User: The target is a DUF2958 domain-containing protein from an unclassified Dyadobacter.

Target sequence: MSQMIPQNLIEIMIHNAQEVQNDLGKDHSPVVKLHSKYGRAIWLLSELDPVNNIAFGLCDLGQGKPELSYVSLTDLASIKHARLKVPMVEADPGFDGKYPMSIYLKAAKAAGRVVEDDAVLLKV

Starting binder: MAKEIIEVRIAALLRLIADAGGSEEDFQRYREKFRRLLESLRSSGSPLTDEDFEELKRFFQEVLAAARRRRAEQQ

Predicted structure:
């Protein structure tokens, strides 16, 4: 169950969430990218509340409305393919969140989807 | 920039309360408190002070605690 996100990244997201409680304007970079294997959903997550297993980040469900939101990691881990019964959501191990979340958000709102292209993100 | 991020975080927390089955009364109460807070800060015309940030932090922690309680009750 905890294998969806590596433990070291979980610890970083927990730390980020603690920093936000003392500095509400803190603009962390995404720590992990999750995606749906058989859909277009993408989550760029930067914070985690370990008590309720709720993450915070840029959520793009593939319907043109990317937004910062809270999402339950328990819910994401529970999503299975209806027929194959395999997990639908997995982490992208090569993801490198180089920019602040606000940059990803601004680019995503303009494009209607998560943008990862450095050429676009550098100009935001 | 910090002000915009704060606004987005609070909006996301309000959605979390609504998604967790929070009462409409609770949702409207927090939304109205946030609206009043933003209006007070904008109408000053000045940069946000340390006291302004502490007030926003207390509001954030209050809404976060409420969202956590509603999420736990949803179980």
């Amino acid at each position: 169950m905890s294998q969806m996100i590596p433990q070291n990244l979980i610890e970083i997201m927990i730390h980020n969430a603690q920093e936000v409680q003392n500095d509400l304007g803190k603009d962390h970079s995404p720590v992990v990218k999750l995606h749906s294997k058989y859909g277009r959903a993408i989550w760029l997550l930067s914070e985690l509340d370990p008590v309720n297993n709720i993450a915070f980040g840029l959520c793009d469900l593939g319907q043109g409305k990317p937004e910062l939101s809270y999402v339950s990691l328990t819910d994401l881990a529970s999503i299975k393919h209806a027929r194959l019964k395999v997990p639908m959501v997995e982490a992208d191990p090569g993801f490198d969140g180089k920019y602040p979340m606000s940059i990803y958000l601004k680019a995503a709102k303009a494009a209607g989807r998560v943008v990862e292209d450095d050429a676009v993100l550098l100009k935001v | 920039m910090a002000k915009e991020i704060i606004e987005v975080r609070i909006a996301a927390l309000l959605r979390l309360i609504a998604d967790a089955g929070g009462s409409e009364e609770d949702f409207q109460r927090y939304r109205e408190k946030f609206r009043r807070l933003l209006e007070s800060l904008r109408s000053s015309g000045s940069p946000l002070t340390d006291e302004d940030f502490e007030e926003l932090k207390r509001f954030f922690q209050e809404v976060l605690a409420a969202a956590r309680r509603r999420r736990a009750e949803q179980q």

All structures and outcomes here are model predictions, untested by experiment.

What does A2T+I6V+R15W do to the binder?

Reply: Predicted binding is about the same, so the starting design remains the parent. In helix 1, Thr2 only grazes target Gly25, as alanine did, and the shorter Val6 keeps target Leu24 but loses Gly25. Trp15 gives up arginine's salt bridge to target Glu67 and hydrogen bond to the Leu68 backbone. The binder shifts, and new contacts, including a salt bridge from its Glu4 to target Lys109, may offset the losses.

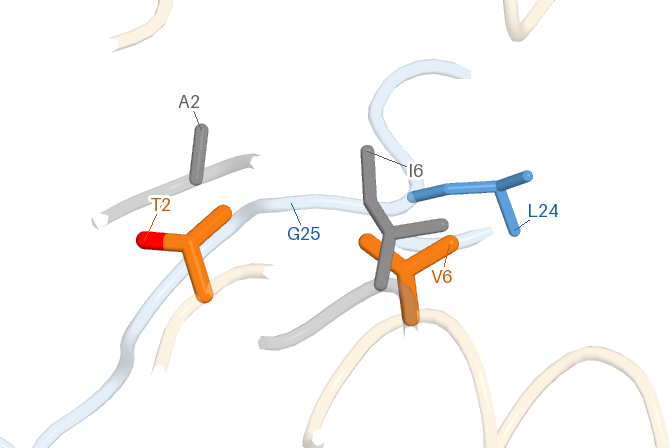
I6V and A2T are shown near target Leu24 and Gly25, with old side chains gray, new ones orange and target residues blue. In every panel, a dashed line is a polar contact in that particular model; the description keeps to bonds found in a majority of the models.

User: What about V8L?

Reply: It is predicted to boost binding and becomes the parent. Both side chains at this helix 1 position rest against target Leu68, but the longer leucine probably makes a fuller hydrophobic contact. Binder Ala12 also picks up target Ser69.

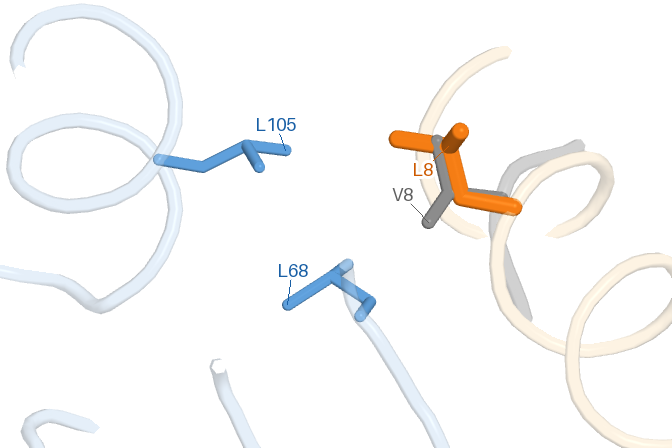
V8L is shown with target Leu68 and Leu105.

User: How does I5T+L16M+S46P fare?

Reply: This variant is predicted to bind worse, so the parent stays. Thr5 keeps target Gly25 but loses isoleucine's contact with Asp27, while Met16 meets target Ile54 and Tyr70 just as leucine did. Position 46 lies in a loop off the interface, where proline could strain the backbone, but the blame cannot be assigned.

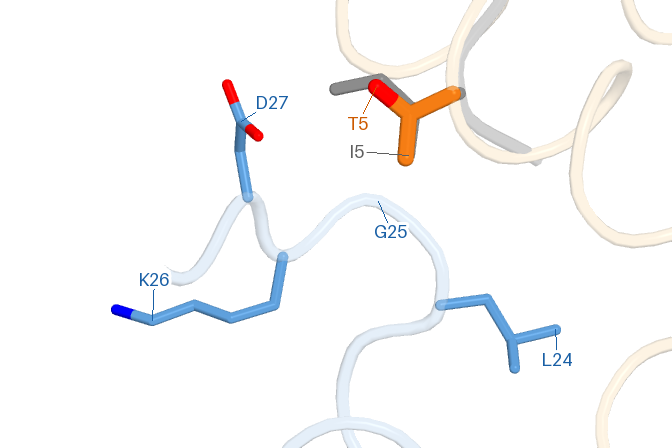
I5T is shown beside target Leu24, Gly25, Lys26 and Asp27.

User: And L8A+R9W+K57Y?

Reply: Predicted binding is weaker, and the variant is dropped. No reliable binding arrangement emerges, so only the old contacts offer clues. The parent's Arg9 lies against target Val20 and Phe56, hydrogen-bonds to the Leu24 and Lys26 backbone, and pairs with Glu47, a network tryptophan is unlikely to reproduce. Binder Leu8 and Lys57, which touch target Leu68 and Leu24 respectively, are replaced too.

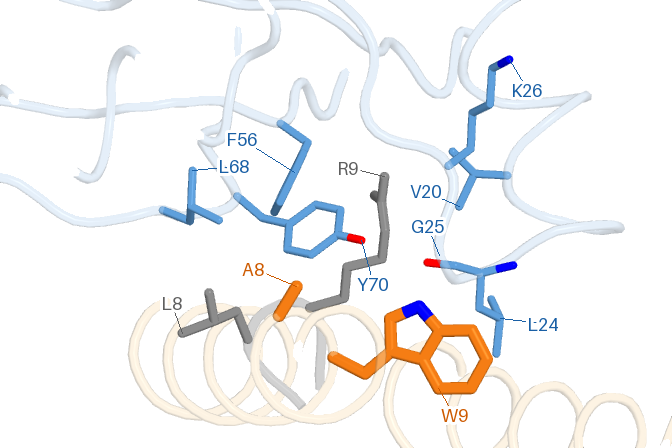
R9W and L8A are overlaid on the parent's pose, near target Val20, Leu24, Phe56, Leu68 and Tyr70.

User: What happens with F53R+L56A+R71L?

Reply: It is predicted to bind far better and takes over as the parent. All three mutations are in helix 3. Position 53 makes no lasting target contact, and 56 only brushes target Leu24, before and after. Leu71 gives up arginine's salt bridge to target Asp75 but keeps Ile54 and adds Asn52. A compact hydrophobic side chain may suit that patch, though this variant alone cannot assign credit.

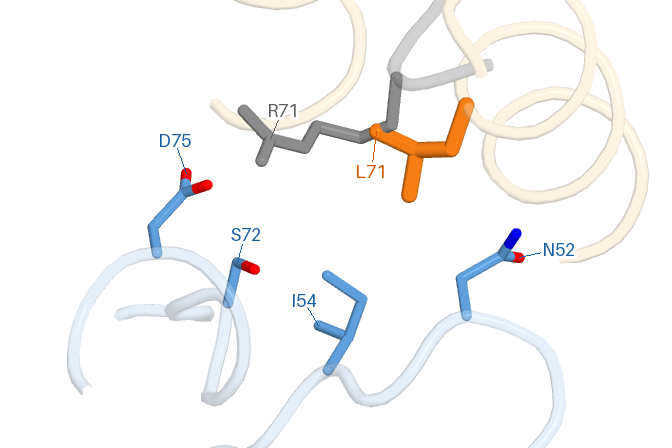
R71L is shown with target Asn52, Ile54, Ser72 and Asp75.

User: What does R68E do?

Reply: It is predicted to diminish binding sharply and is discarded. Arg68, in binder helix 3, forms a salt bridge with target Asp49 and leans on Val51. Glutamate puts a negative charge beside that aspartate, probably turning attraction into repulsion.

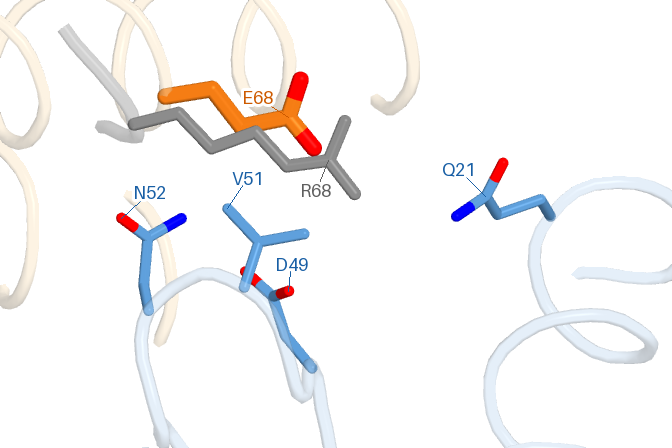
R68E is shown with target Gln21, Asp49, Val51 and Asn52.

User: How about I6D+R15E+A56L?

Reply: Predicted binding is much weaker, and the parent stands. Asp6 loses target Gly25 and sets a charge against hydrophobic Leu24. Glu15 cannot donate arginine's hydrogen bonds to target Ser69 and the Leu68 backbone, and nearby Glu67 may repel it. Leu56, like alanine, hardly reaches the target, so the new acids are the likelier causes.

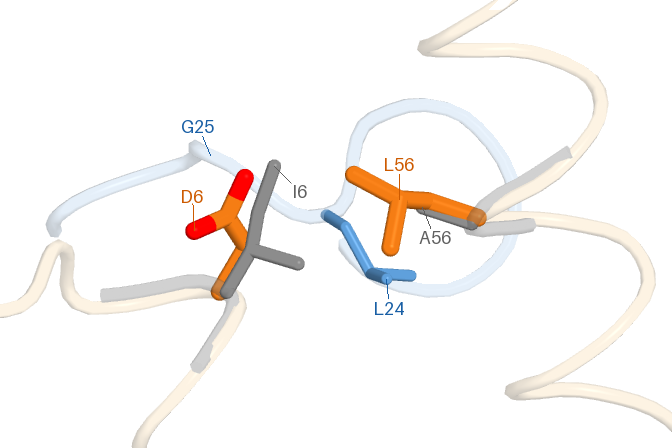
I6D and A56L are shown near target Leu24 and Gly25.

User: And L8A by itself?

Reply: The variant is predicted to bind far worse and is not kept. Ala8 still touches target Leu68, but a methyl group can cover little of it. With leucine also outperforming valine, the amount of hydrophobic surface buried here seems to matter.

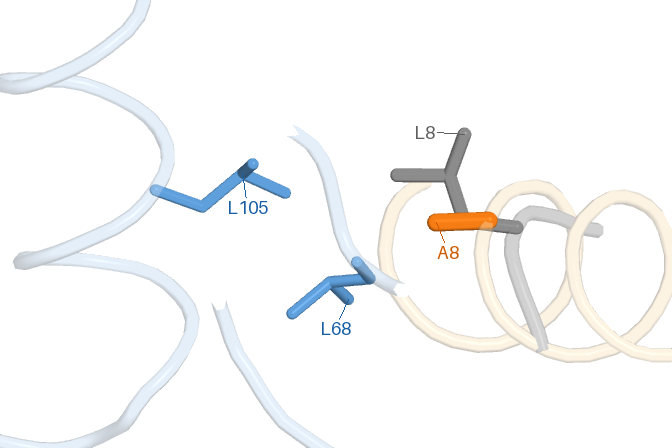
L8A is shown with target Leu68 and Leu105.

User: What comes of R15Y?

Reply: Predicted binding is far weaker, so arginine stays. The complex cannot be modelled with confidence. A rigid tyrosine may fail to replace arginine's hydrogen bonds to target Ser69 and the Leu68 backbone. Tryptophan was tolerated here in another background with a shifted pose, however, so aromatic rings are not simply excluded.

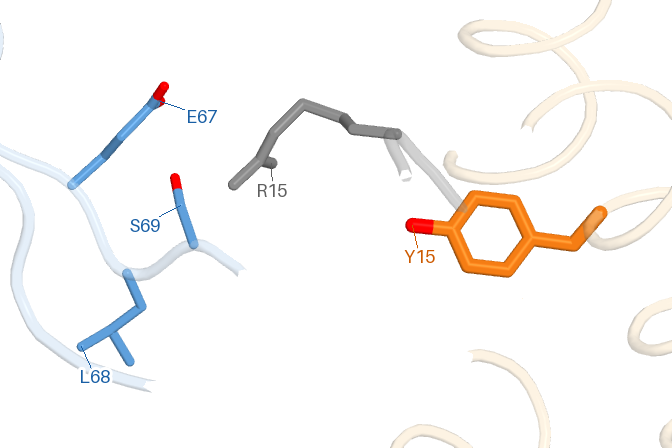
R15Y is overlaid on the parent's pose beside target Glu67, Leu68 and Ser69.

User: What about L13Y+F60H+L64V?

Reply: Together they are predicted to diminish binding greatly, and none is retained. Tyr13 meets target Tyr70 as leucine did. In helix 3, His60 keeps target Leu24 but loses Gln21, and the shorter Val64 also loses Gln21. Thinner packing there could explain the result, as could extra bulk at 13.

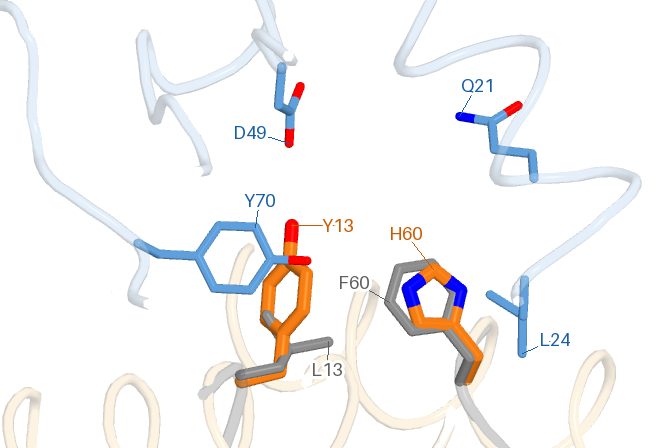
F60H and L13Y are shown with target Gln21, Leu24, Asp49 and Tyr70.

User: How does R9A+K57L+F60L turn out?

Reply: It is predicted to bind much worse, leaving the parent in place. Ala9 loses arginine's whole network, including the salt bridge to target Glu47, and Leu60 loses phenylalanine's contacts with target Gln21 and Leu24. The binder settles differently, with Leu57 against target Asn52, whereas lysine hydrogen-bonded to Asn22. The replaced residues probably hold the orientation together.

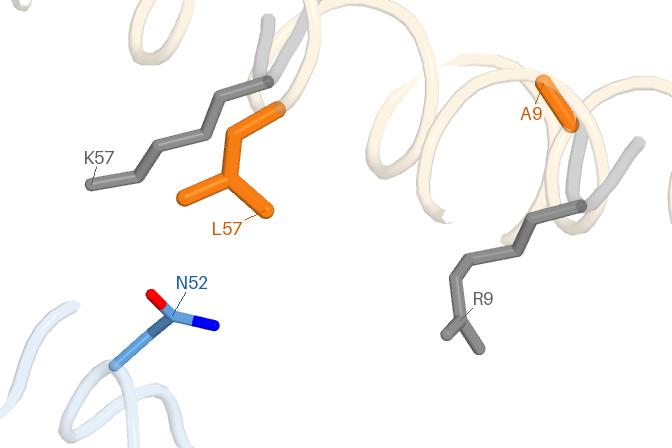
R9A and K57L are shown near target Asn52, with the old binder overlaid on the new pose.

User: What does the reversal L71R do?

Reply: Predicted binding is far weaker, so leucine stays. Arg71 touches the same target residues, Asn52 and Ile54, without regaining its salt bridge to Asp75. Leucine probably covers this patch without the cost of partly burying a charge. This isolated reversal supports a role for R71L in the earlier gain.

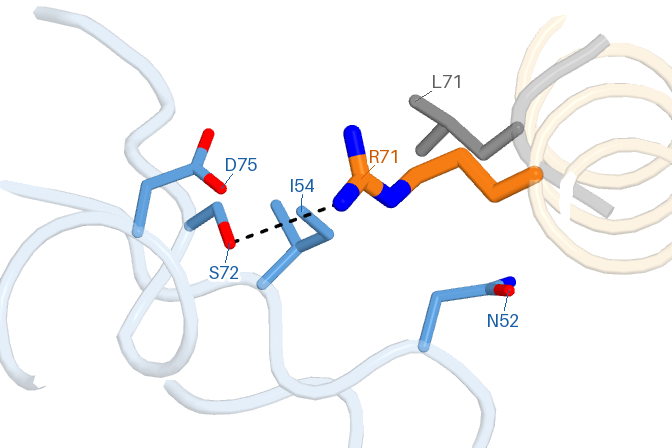
L71R is shown with target Asn52, Ile54, Ser72 and Asp75.

User: And A12I?

Reply: It is predicted to diminish binding steeply and is set aside. Ala12, in helix 1, sits against target Ser69 and Tyr70. Isoleucine adds target Leu68, but binder Arg15 loses its backbone hydrogen bond and binder Leu16 loses target Tyr70. The branched side chain seems to wedge the helix away from the strand.

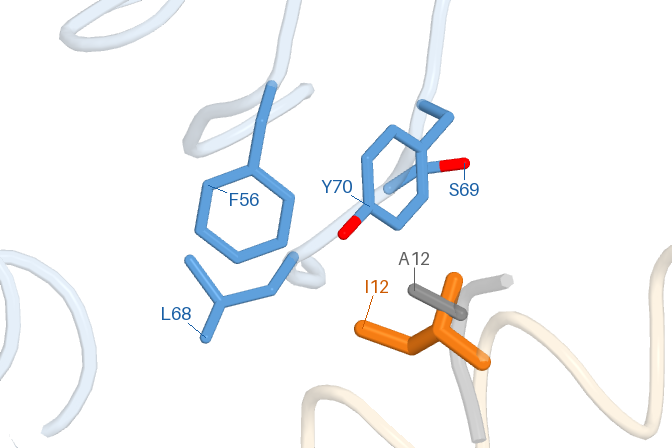
A12I is shown with target Phe56, Leu68, Ser69 and Tyr70.

User: What happens with L16M+L38V+Q74R?

Reply: Predicted binding is stronger, making this the parent. Leu16 touched only target Tyr70, while the flexible Met16 also reaches Ile54 and Val71. Arg74, near the end of helix 3, forms a salt bridge with target Asp75, where glutamine had no stable contact. Position 38, in helix 2, stays off the interface. Either gain could contribute, though L16M also appeared in an unfavorable combination.

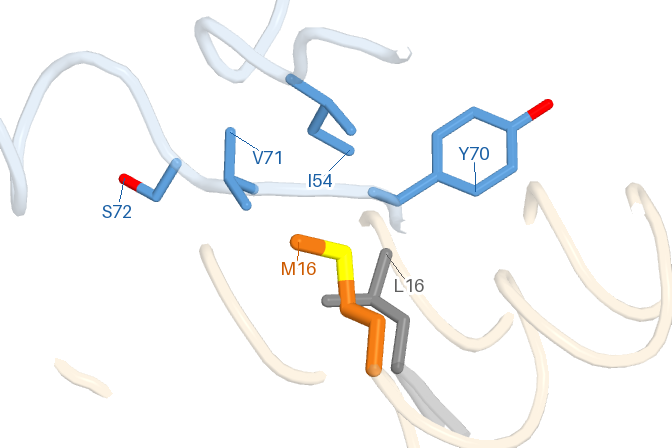
L16M is shown with target Ile54, Tyr70, Val71 and Ser72.

User: How about A2L+I6L+R74Y?

Reply: This variant is predicted to bind far worse and is rejected. It has no dependable pose, leaving the cause uncertain. Tyr74 cannot form arginine's salt bridge to target Asp75, Leu6 changes the shape that fitted target Leu24 and Gly25, and Leu2 adds bulk where alanine skimmed Gly25.

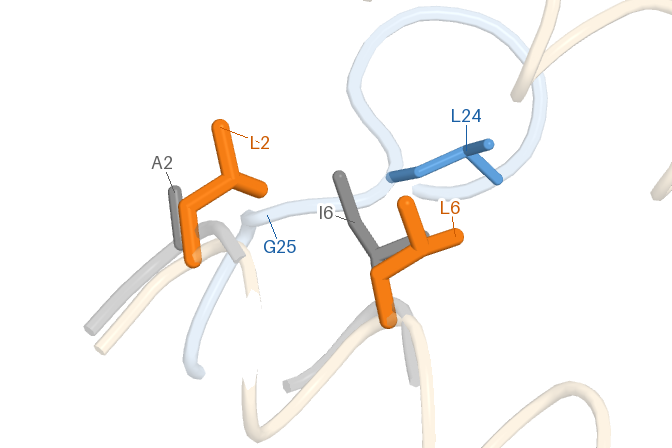
I6L and A2L are shown near target Leu24 and Gly25.

User: What about A12F+K57R+L64H?

Reply: Predicted binding is much weaker, and the parent is kept. The binder cannot be placed reliably. Phenylalanine may overcrowd alanine's space against target Ser69 and Tyr70, consistent with A12I. The variant also replaces binder Lys57, which hydrogen-bonds to target Asn22, and Leu64, which grazes target Gln21 and Asp49.

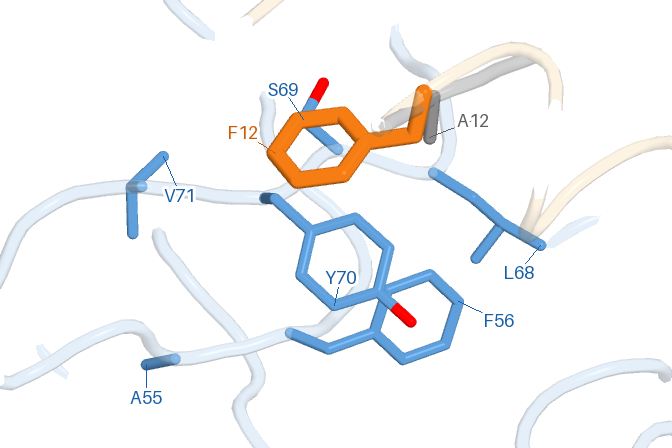
A12F is overlaid on the parent's pose among target Phe56, Leu68, Ser69 and Tyr70.

User: And A12I+R15S+Q61N?

Reply: It is predicted to bind far worse and goes no further. Ile12 again adds target Leu68, while the short Ser15 loses arginine's links to target Glu67 and the Leu68 backbone. Asn61 hydrogen-bonds to target Gln21, which glutamine barely reached, but that apparently cannot make up for the disruption along helix 1.

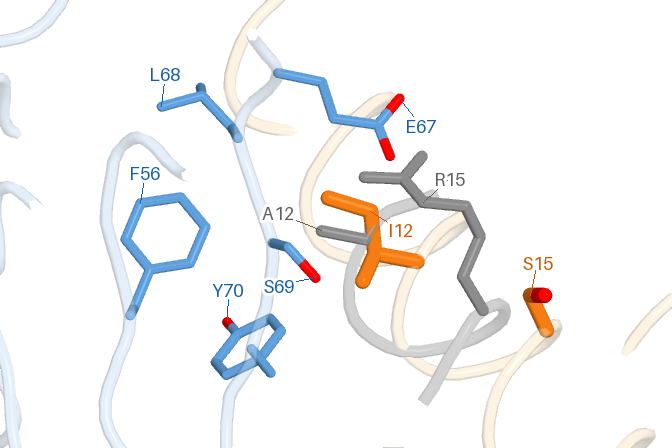
A12I and R15S are shown with target Phe56, Glu67, Leu68, Ser69 and Tyr70.

User: What does S43A do?

Reply: Predicted binding is essentially unchanged, so the parent stays. Neither serine nor alanine at this helix 2 position makes a steady target contact.

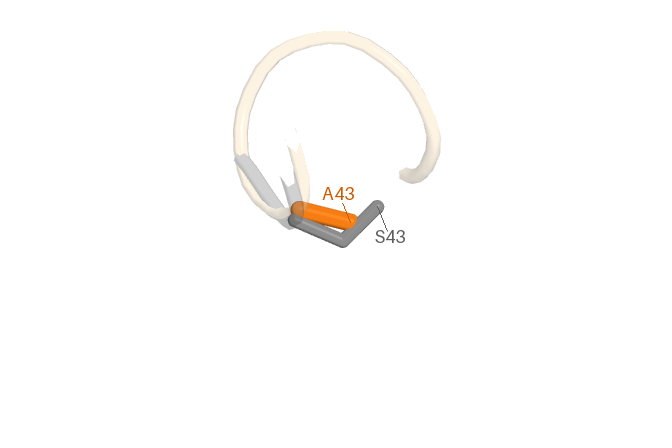
S43A is shown, with no target residue close enough to draw.

User: How does I5T+F27Y+Y30L fare?

Reply: It is predicted to boost binding and becomes the parent. Thr5 keeps target Gly25 and loses Asp27, while positions 27 and 30 in binder helix 2 stay off the interface. Binder Arg9 gains a hydrogen bond to target Tyr70, but binder Lys57 loses its own to Asn22. These contacts do not clearly explain the gain, and since I5T also featured in an unfavorable variant, it cannot take the credit.

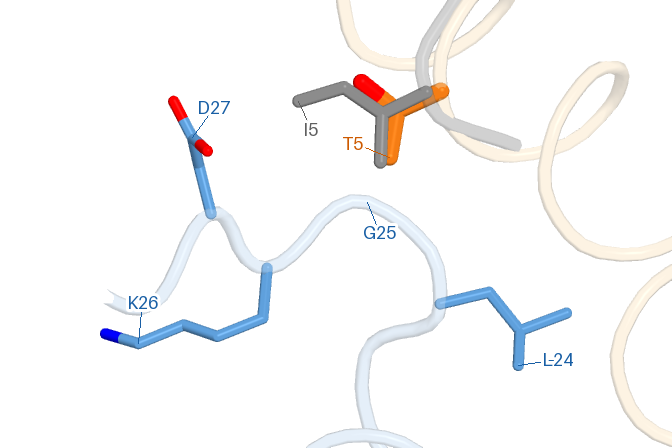
I5T is shown beside target Leu24, Gly25, Lys26 and Asp27.

User: Which design is best overall?

Reply: That last variant, I5T+V8L+L16M+F27Y+Y30L+L38V+F53R+L56A+R71L+Q74R relative to the start. It is predicted to bind far better than the starting design, with a confidently modelled interface.

Final binder: MAKETIELRIAALLRMIADAGGSEEDYQRLREKFRRLVESLRSSGSPLTDEDREEAKRFFQEVLAAARRRLAERQ

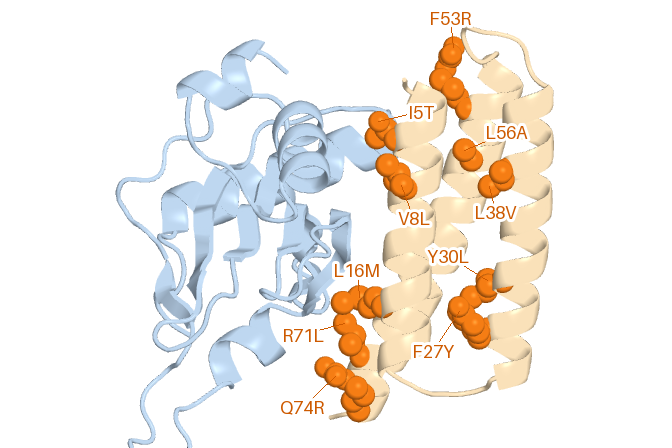
The final complex shows the target in pale blue, the binder in pale orange and side chains that differ from the start as orange spheres.

User: What does this target want from a binder?

Reply: The predictions favor close hydrophobic packing from helices 1 and 3, with arginines placed by target acids. On helix 1, they favor leucine at 8 against target Leu68 and a small alanine at 12 against Ser69 and Tyr70. Binder Leu13 and Met16 also cover Tyr70, and Ile6 meets target Leu24. Binder Arg9 links target Glu47, Tyr70 and the loop backbone, while Arg15 engages Glu67 and the Leu68 backbone. Arg9 was only replaced in combinations, so its importance is inferred.

On helix 3, the best supported choices are Arg68 opposite target Asp49 and Leu71 against target Asn52 and Ile54. With less direct evidence, the predictions favor Arg74 by target Asp75, Phe60 on target Leu24 and Lys57 beside target Asn22.

They disfavor shrinking binder position 8, enlarging 12, and placing tyrosine at 15, an acid at 68 or arginine at 71. An extra contact is unlikely to help if it pushes neighboring residues off the target.